# Reading an Antibody Interface on a RelE/ParE Family Toxin

## The starting design and how it sits

The target is a type II toxin-antitoxin system RelE/ParE family toxin from Burkholderia cepacia. In nature, toxins of this kind are held in check by a partner antitoxin. The binder is an antibody Fv, with a heavy chain (HC) and a light chain (LC). Structures and outcomes alike are computed, plausible but never tested at the bench.

Target sequence: MQTVAYEIRFFSEQVEAGVFALPKTLTARFFALADRMEQYGPNLGKPHTRPTGDGLYEMRLKGREGSARVFYCAVVKRRIVMLHSFV

Starting design: VH: QVQLVQSGAEVKKPGSSVKVSCKASGGSLNYWAVGWVRQAPGQGLEWVGSVVLRFDVTNYARKFQGRVTITADKSSNIAYMELTSLRFEDTAVYYCARGWGHIDLETLQLRSLSFAVWGQGTTVTVSS VL: QSALTQPPSASGSPGQSVTISCTGTYNTIENNNSVSWYQQHAGKVPKLMIFELDMRQSGVPDRFSGSKSGNTASLTVSGLQAEDEADYYCSSWDLSLNVLVFGGGTKLTVL

Predicted complex (target, then binder):
């Protein structure tokens, strides 16, 4: 089966820095999920991701340090753009 | 899914150099860690080094310091490992791998490293 | 001199549990939760099973789990199955040397 690749982007350097500043296991979970998003697209399904309406998606990160959320959208040309992260 | 496809097998003489390439498709190298891990015949896994291209963070195993160079080109999505002054004990399968690591943004120091996607391996044989 | 020591072999019968140890130092295991575990079947490329000590990679069954006590990390394989027969490697980032270290590997045999 031929898979169609998605490209992960950050909206800004501020958003990028926010993700890299998350606690270590949450950042690791982010990249593990982003790796799957490249293959399967923006919606990996619960409990990892969900649509939030208005064309937005929410990624939930859970690890030993607690939890965090990353909001993102899918745009044209198979791009997934990370918009905001918070604890 | 990202796939890593490596250049073909190499047969080299002692004292020479080898440069192995690793092309990523279906995913980017820019935000991930790209590393090289080798496995000599019948032996375990041995880390050679890695780069996190976005922040230009490069680390090498101490035994390869001075004779290995690891680079990546985000426009072509190709990573490279060049190993010089080859010895018989460098005979191994060399894997490229993509994964992630936690970088402390204040110090630009890597604090963790894991590899999720692996290339098929490149056999490098050093013989006279 | 390996910074991470694994037993060279381990074995168990189908349905049982096996634990593979990975002993390091303060800077590789005790003060560090960056332990990963890799599975390698004969003739195949390594596969990431566990990262960040106890987080399972996508597609890895929940019968694989990671933990640590002191400077020893452990991979536990419960409900042992024939396909679990493989070599297993731990790895960790050495915080003092800034290098990735692999254990010597453990050959898991399913009896």
């Amino acid at each position: 089966m031929q898979t169609v690749a998605y490209e992960i982007r950050f909206f800004s350097e501020q958003v990028e820095a926010g993700v890299f500043a998350l606690p270590k296991t949450l950042t690791a979970r982010f990249f593990a999920l982003a790796d799957r998003m490249e293959q399967y697209g923006p919606n990996l399904g619960k409990p990892h991701t969900r649509p939030t309406g208005d064309g937005l998606y929410e990624m939930r990160l859970k690890g030993r340090e607690g939890s965090a959320r990353v909001f993102y959208c899918a745009v044209v040309k198979r791009r997934i753009v990370m918009l905001h992260s918070f604890v | 899914q990202v796939q890593l496809v490596q250049s073909g097998a190499e047969v080299k003489k002692p004292g020479s150099s080898v440069k192995v390439s690793c092309k990523a498709s279906g995913g980017s190298l820019n935000y991930w860690a790209v590393g090289w891990v080798r496995q000599a015949p019948g032996q375990g896994l041995e880390w050679v080094g890695s780069v996190v291209l976005r922040f230009d963070v490069t680390n090498y195993a101490r035994k390869f310091q001075g004779r290995v160079t690891i680079t990546a080109d985000k426009s072509s999505n190709i990573a490279y490992m060049e190993l010089t002054s080859l010895r018989f004990e460098d005979t191994a399968v060399y894997y490229c791998a993509r994964g992630w690591g936690h970088i402390d943004l204040e110090t630009l120091q890597l604090r963790s490293l894991s590899f999720a996607v692996w290339g098929q391996g490149t056999t490098v044989t050093v013989s006279s | 001199q390996s910074a991470l020591t694994q037993p060279p072999s381990a074995s168990g019968s189908p349905g049982q549990s096996v634990t593979i140890s990975c002993t390091g130092t303060y800077n590789t295991i005790e003060n560090n939760n960056s332990v990963s575990w890799y599975q390698q079947h004969a003739g195949k490329v390594p596969k990431l099973m566990i990262f960040e000590l106890d987080m399972r990679q996508s597609g890895v069954p929940d019968r694989f789990s990671g933990s640590k006590s002191g400077n020893t990390a452990s991979l536990t394989v419960s409900g042992l199955q024939a396909e679990d027969e493989a070599d297993y490697y731990c790895s960790s980032w050495d915080l003092s040397l800034n290098v990735l270290v692999f254990g010597g590997g453990t050959k898991l045999t399913v009896l």

Residues are numbered sequentially along each chain shown, so antibody numbering schemes do not apply.

In the modelled pose, the binder lies mostly across the target's helices. HC Tyr31 and HC Arg54 meet target Glu16, with HC Phe55 on target Phe20 nearby. HC Trp32 and HC Trp100 cover target Phe31, while HC Arg98 forms salt bridges with target Asp35 and Glu38. The light chain works around target Lys24, Arg36 and Arg64, largely through LC Glu52, LC Asp54 and LC Ser58. This design is the first incumbent; a candidate replaces it only if it is predicted to do better.

## Heavy-chain loops by Phe10, Glu16 and Asp35

What happens when HC Tyr31 to Pro is paired with HC Arg98 to Trp?

Prediction: this candidate is far less likely to bind, by the model, and the incumbent stays. Tyr31 had packed against target Phe10 and Glu16, and Arg98 had bridged to target Asp35 and Glu38. Neither new side chain can be placed with confidence. A likely factor is charge: Trp cannot replace Arg's attraction to two acids. The two effects cannot be separated here.

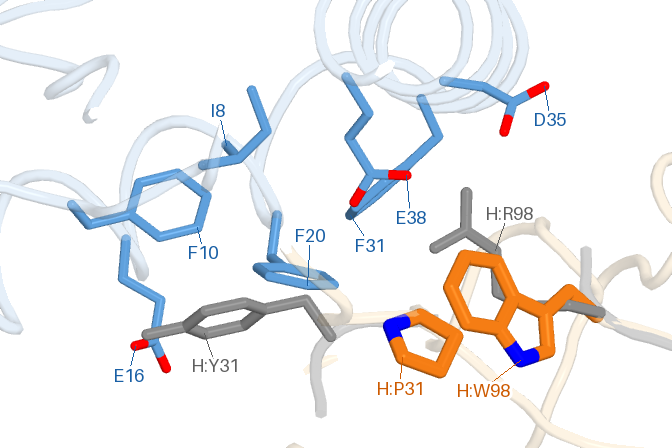
HC Tyr31 to Pro and HC Arg98 to Trp, laid onto the earlier design's pose, with the old side chains gray, the new ones orange and target residues including Phe10, Glu16, Asp35 and Glu38 blue. Here and below, any dashes link polar atoms that lie close in one sampled model; some don't hold up in repeat predictions, and the text doesn't count them.

How does the incumbent respond to three heavy-chain replacements at once, Arg54 to Val, His102 to Tyr and Gln109 to Arg?

Prediction: affinity falls, by a large margin, so the incumbent is kept. Arg54 had held target Glu16 by packing and a salt bridge, and His102 had packed on target Lys24; Gln109 had no steady contact to lose. The model does not settle on a position for any of the replacements. Uncharged Val cannot pair with Glu16, which probably contributes, though the candidate does not isolate it.

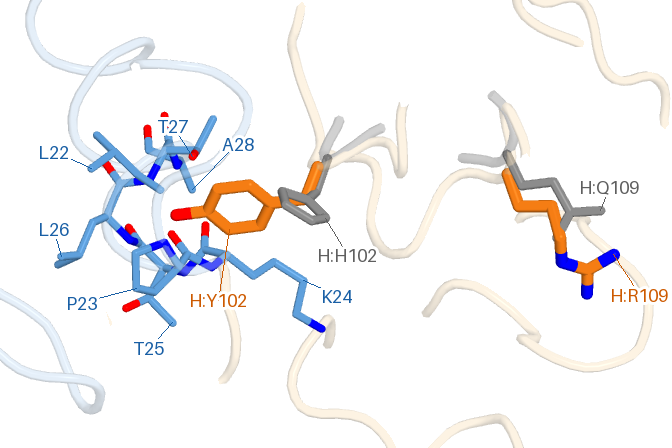
HC His102 to Tyr and HC Gln109 to Arg, laid onto the earlier design's pose, near target Pro23, Lys24 and Thr27.

Does HC Tyr31 to Asn work alongside LC Gln57 to Glu?

Prediction: the pair is strongly harmful, and the incumbent remains in place. Tyr31 had packed on target Phe10 and Glu16, whereas LC Gln57 had only grazed target Ala32 and Asp35. The new contacts are unclear. Asn is smaller than Tyr and has no aromatic ring to lay on Phe10, a plausible reason for much of the loss, while a second acid near Asp35 may add to it.

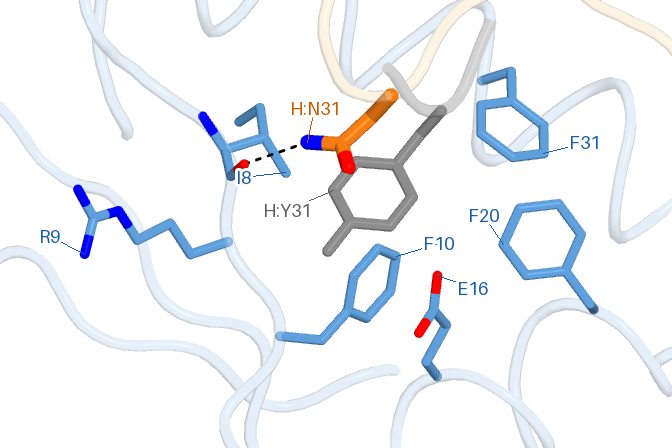
HC Tyr31 to Asn, with target Phe10, Glu16 and Phe20 among the residues drawn.

## Light-chain loops by Arg64

What do LC Asn33 to Asp and LC Gln57 to His do together?

Prediction: this candidate is helpful, a plain gain, and it becomes the incumbent. Asn33 had packed on target Arg64. Asp33 keeps that packing and adds a salt bridge, plus a hydrogen bond from its own backbone. His57 merely skims target Asp35, much as Gln57 did. The new negative charge facing Arg64 is the likelier source of the gain, though the two replacements arrive together.

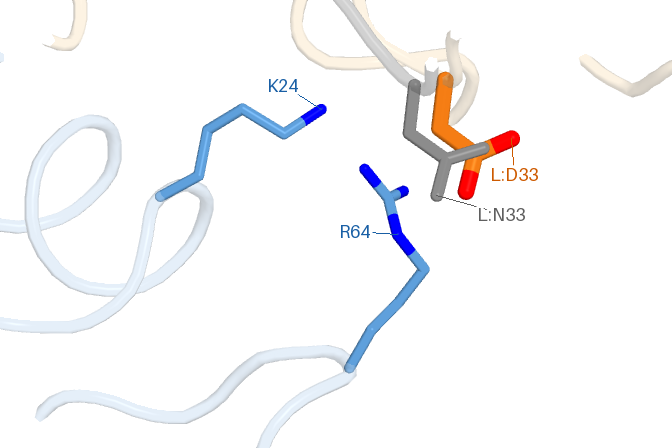
LC Asn33 to Asp, with target Lys24 and Arg64.

## Around Glu16 and Phe20

Can the new incumbent take HC Val52 to Tyr, HC Arg54 to Val and LC Ser34 to Gly?

Prediction: predicted affinity falls sharply, and the incumbent holds. Val52 had no steady target contact, but Arg54 had its salt bridge to target Glu16 and LC Ser34 a hydrogen bond to target Lys24. None of the three new residues is placed reliably. Val at 54 and Gly at 34 both lack the side-chain polarity of what they replace, so either could share the blame.

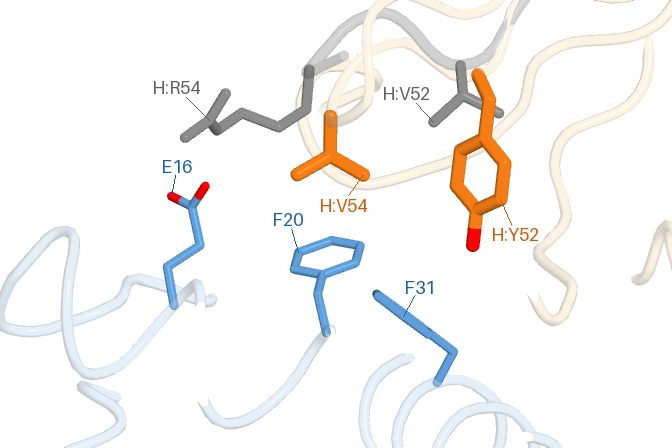
HC Arg54 to Val and HC Val52 to Tyr, laid onto the earlier design's pose, with target Glu16, Phe20 and Phe31.

What if HC Arg54 becomes Tyr, with HC Ser112 to Arg and LC Ser34 to Leu?

Prediction: binding is again much less likely, by the model; the incumbent is unchanged. Arg54 had paired with target Glu16, LC Ser34 had hydrogen-bonded to target Lys24, and HC Ser112 had only brushed Lys24. The replacements have no dependable modelled positions. Tyr is large but uncharged, so size alone seems a poor stand-in for Arg's charge. A new Arg near Lys24 could also repel it.

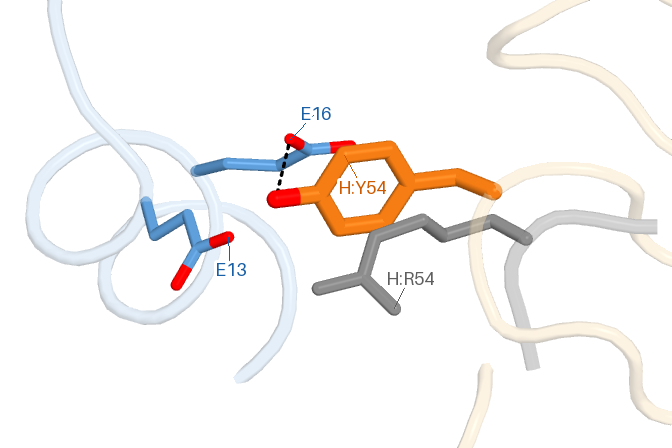
HC Arg54 to Tyr, with target Glu13 and Glu16.

How much changes when HC Tyr31 to Phe is joined by HC Leu105 to Tyr?

Prediction: a great deal, all told, and harmfully; the incumbent stays. Tyr31 had packed on target Phe10, Glu16 and Phe20, but Phe31 turns up against target Phe31, Ala34, Asp35 and Glu38. HC Trp32 gives up Ala34 and Asp35 for Phe20, and HC Trp100 loses Ala28. At 105, packing moves from Phe20 and Ala21 to Ala17 and Phe20. Phe keeps Tyr's ring but not its polar hydroxyl, so aromaticity alone may not suffice at 31. The contacts do not show which replacement drives the shift.

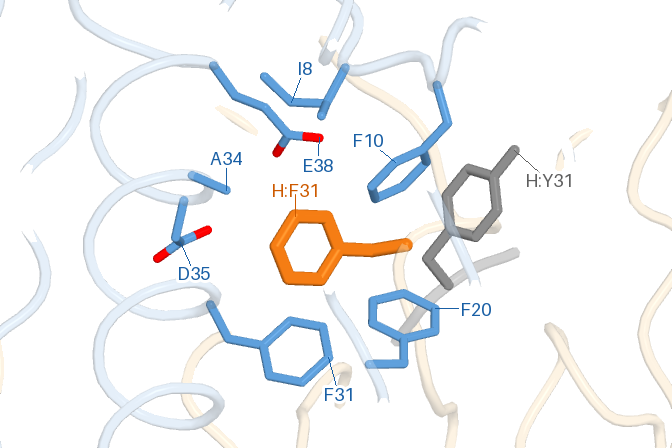
HC Tyr31 to Phe, with target Phe10, Phe20, Phe31 and Asp35 among the residues drawn.

What follows from HC Gly26 to Tyr, HC Arg54 to Lys and LC Ser58 to Gly?

Prediction: affinity rises, a plain improvement, and this candidate becomes the incumbent. Gly26 had barely met target Ala5 and Glu38; Tyr26 packs on Ala5. Lys54 keeps both the packing and the salt bridge with target Glu16. Gly58 gives up Ser's side-chain contacts with target Arg36 but hydrogen-bonds to it through its backbone. Tyr's added surface is a reasonable explanation, still unproven because three replacements came together.

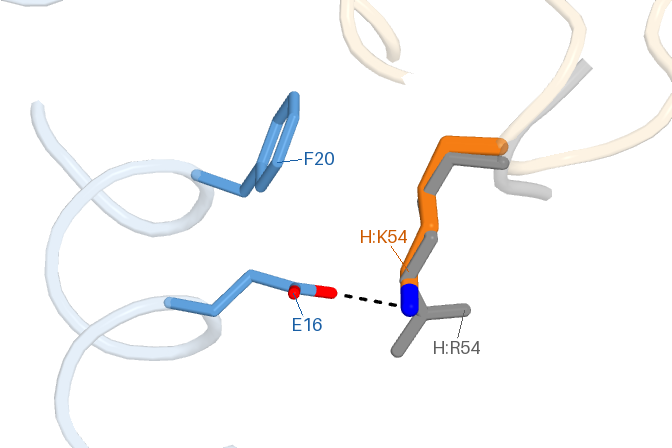
HC Arg54 to Lys, with target Glu16 and Phe20.

## The edge by Ala5 and Arg36

What does the incumbent do when HC Tyr26 returns to Gly and LC Gly58 returns to Ser?

Prediction: it becomes far less likely to bind, by the model, so the candidate is dropped. Packing on target Ala5 disappears, while Ser58 regains its side-chain hydrogen bond and packing on target Arg36. HC His102 and LC Ser34 even gain contacts, although LC Glu52 no longer packs on target Lys24. Losing Tyr26's surface is the simplest suspect, but the contacts do not explain so large a drop.

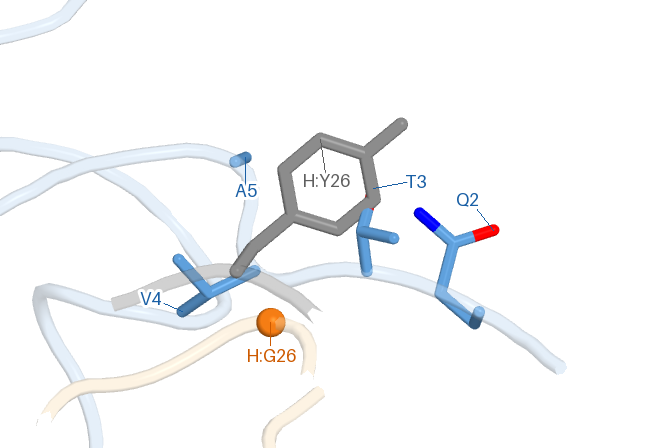
HC Tyr26 to Gly, with target Gln2, Thr3, Val4 and Ala5.

## The aromatic centre by Ala28 and Phe31

Will smaller rings serve, with HC Trp100 to Tyr and LC Phe51 to His?

Prediction: the combination is severely harmful, and the incumbent survives. Trp100 had packed on target Ala28, Phe31, Ala32 and Asp35; Tyr100 reaches Thr27, Ala28 and Phe31. LC Phe51 had covered Ala28 and Ala32, but His51 covers only Ala28. Both new side chains are smaller and more polar, which probably suits this greasy patch less well. The shares of the two remain unresolved.

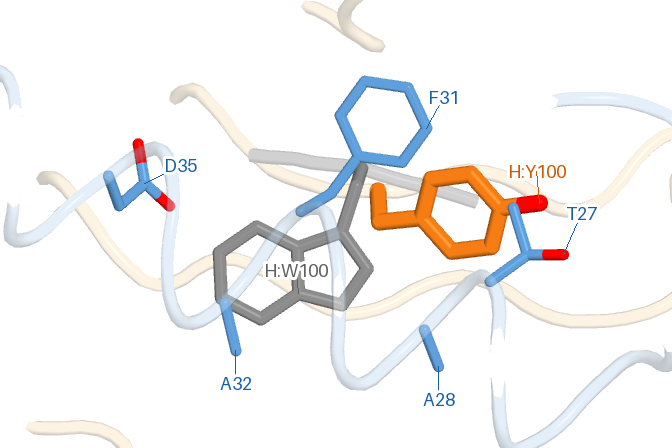
HC Trp100 to Tyr, with target Thr27, Ala28, Phe31, Ala32 and Asp35.

## Two ends of the interface, Ala5 and Arg64

What if HC Tyr26 to Gly is combined with LC Asp33 to Asn?

Prediction: predicted affinity falls plainly, and the incumbent is retained. At one end, packing on target Ala5 fades to a glancing touch. At the other, Asn33 still packs on target Arg64 but loses the salt bridge and backbone hydrogen bond, and LC Glu52 loses its own salt bridge to Arg64. Removing a negative charge beside Arg64 likely hurts, yet the change at 26 may matter as well.

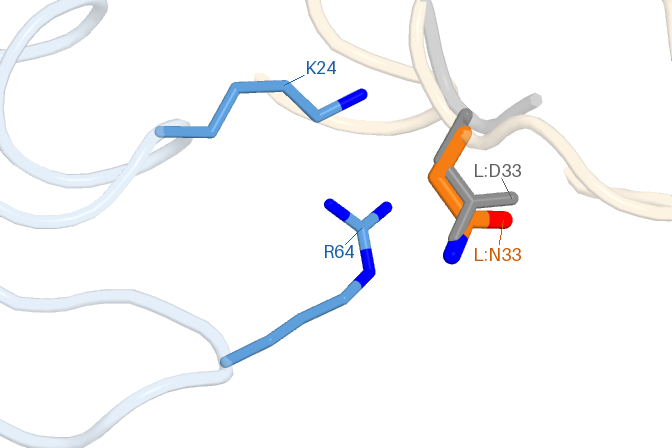
LC Asp33 to Asn, with target Lys24 and Arg64.

## Across the helices, from Phe20 to Arg36

Can Leu stand in twice, as HC Phe55 to Leu and HC His102 to Leu?

Prediction: this is heavily harmful, and the incumbent stands. Phe55 had packed on target Phe20, where Leu55 finds no steady contact. Leu102 leaves target Lys24 for Ala28 and Phe31, and HC Trp100 loses its packing on Ala28. Leu is smaller than Phe and not aromatic, a likely handicap against Phe20, though the role of 102 is not separated.

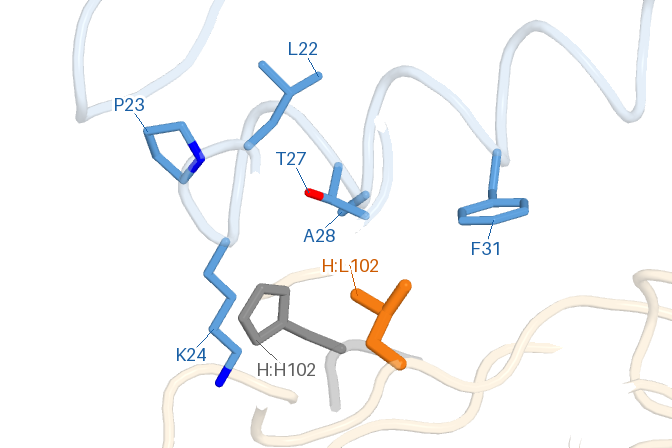
HC His102 to Leu, with target Lys24, Ala28 and Phe31 among the residues drawn.

What comes of HC Asn30 to Arg, HC Val52 to Tyr and LC Gly58 to Ser?

Prediction: the set is harmless, with essentially no change, so the incumbent keeps its place. Neither Asn30 nor Arg30 has a steady target contact, and Tyr52 only skims target Phe20. Ser58 packs on target Arg36 in place of Gly58's backbone hydrogen bond. With so little contact altered, a flat result is unsurprising.

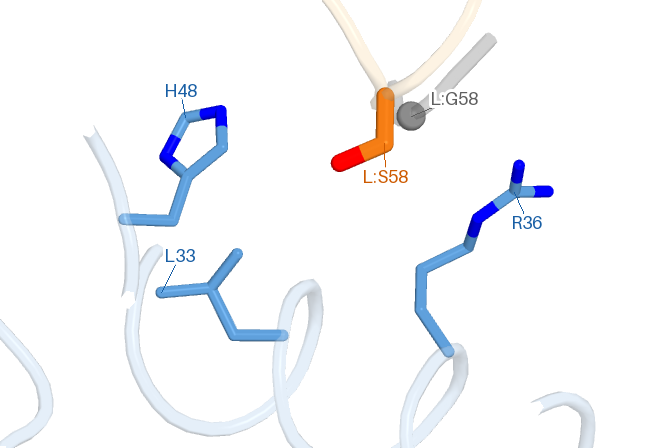
LC Gly58 to Ser, with target Leu33, Arg36 and His48.

Do HC Lys54 to Arg, LC His57 to Gln and LC Gly58 to Ser shift the balance?

Prediction: hardly at all; the candidate is about level, and the incumbent remains. Arg54 packs on target Glu16 and bridges to it just as Lys54 did. Gln57 stays a marginal neighbour of target Ala32 and Asp35, and Ser58 holds target Arg36 through its side chain. Lys and Arg both carry a positive charge, which probably explains the tolerance at 54.

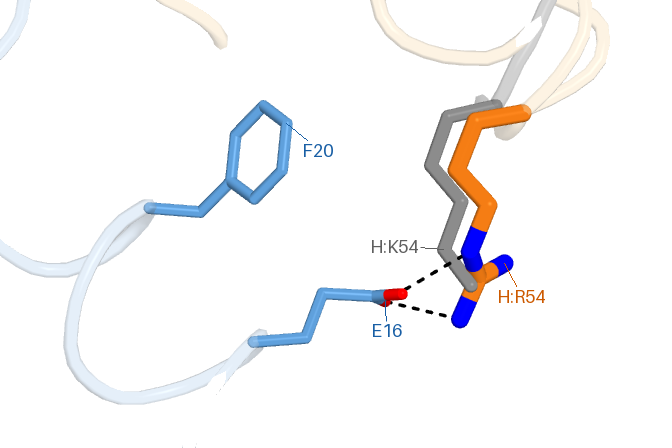
HC Lys54 to Arg, with target Glu16 and Phe20.

How does HC Trp100 to Tyr fare when its companion is LC Gly58 to Ser?

Prediction: it is harmful, a plain loss, and the incumbent stays. Tyr100 again gives up target Ala32 and Asp35 and picks up Thr27. Ser58 keeps hold of target Arg36, and it was part of two harmless sets, so the smaller ring at 100 is the likelier cause.

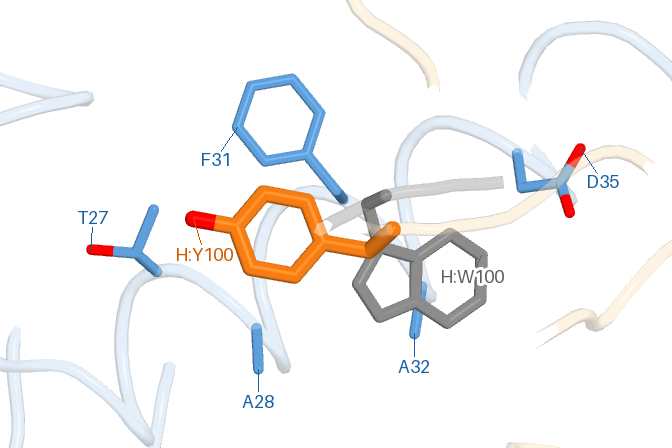
HC Trp100 to Tyr, with target Thr27, Ala28, Phe31, Ala32 and Asp35.

## The overall best

The best design carries HC Tyr26, HC Lys54, LC Asp33, LC His57 and LC Gly58. It is predicted to be far better than the start, with moderate confidence in its modelled interface.

Final design: VH: QVQLVQSGAEVKKPGSSVKVSCKASYGSLNYWAVGWVRQAPGQGLEWVGSVVLKFDVTNYARKFQGRVTITADKSSNIAYMELTSLRFEDTAVYYCARGWGHIDLETLQLRSLSFAVWGQGTTVTVSS VL: QSALTQPPSASGSPGQSVTISCTGTYNTIENNDSVSWYQQHAGKVPKLMIFELDMRHGGVPDRFSGSKSGNTASLTVSGLQAEDEADYYCSSWDLSLNVLVFGGGTKLTVL

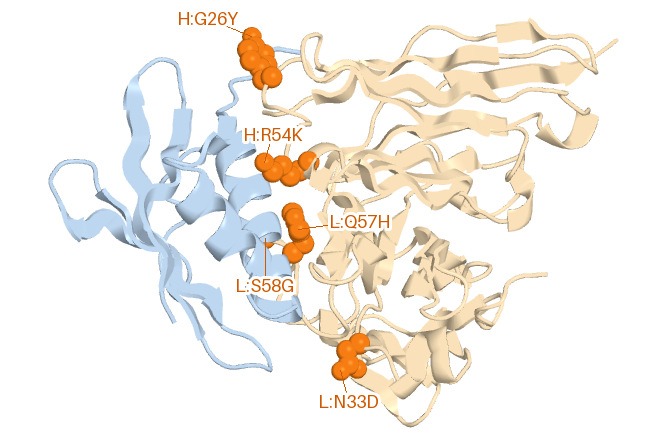
The whole final complex, with the target pale blue, the binder pale orange and the side chains that differ from the start as orange spheres.

## What this target wants from a binder

The predictions favor a positive charge at HC 54, facing target Glu16: Lys and Arg both serve, while every set containing Val or Tyr there fares far worse. They favor a negative charge at LC 33, facing target Arg64, though Asp always arrived or left with another replacement. HC Arg98, between target Asp35 and Glu38, looks worth keeping on similar grounds, from a single paired test.

Broad aromatic side chains suit the helical face. Trp at HC 100 is favored over Tyr, and Phe at HC 55 probably over Leu. HC Tyr31 is best left alone, since Pro, Asn and Phe all appear in much weaker candidates. Tyr at HC 26 seems to add useful surface by target Ala5; both sets that return it to Gly lose ground.

There is freedom at LC 58, where Ser and Gly both reach target Arg36, and apparently at HC 30 and HC 52, which barely engage the target. What to avoid is uncharged residues opposite Glu16, smaller side chains in the aromatic centre and, more tentatively, changes at HC 102 or LC 34, which appear only in losing sets whose other replacements may be to blame.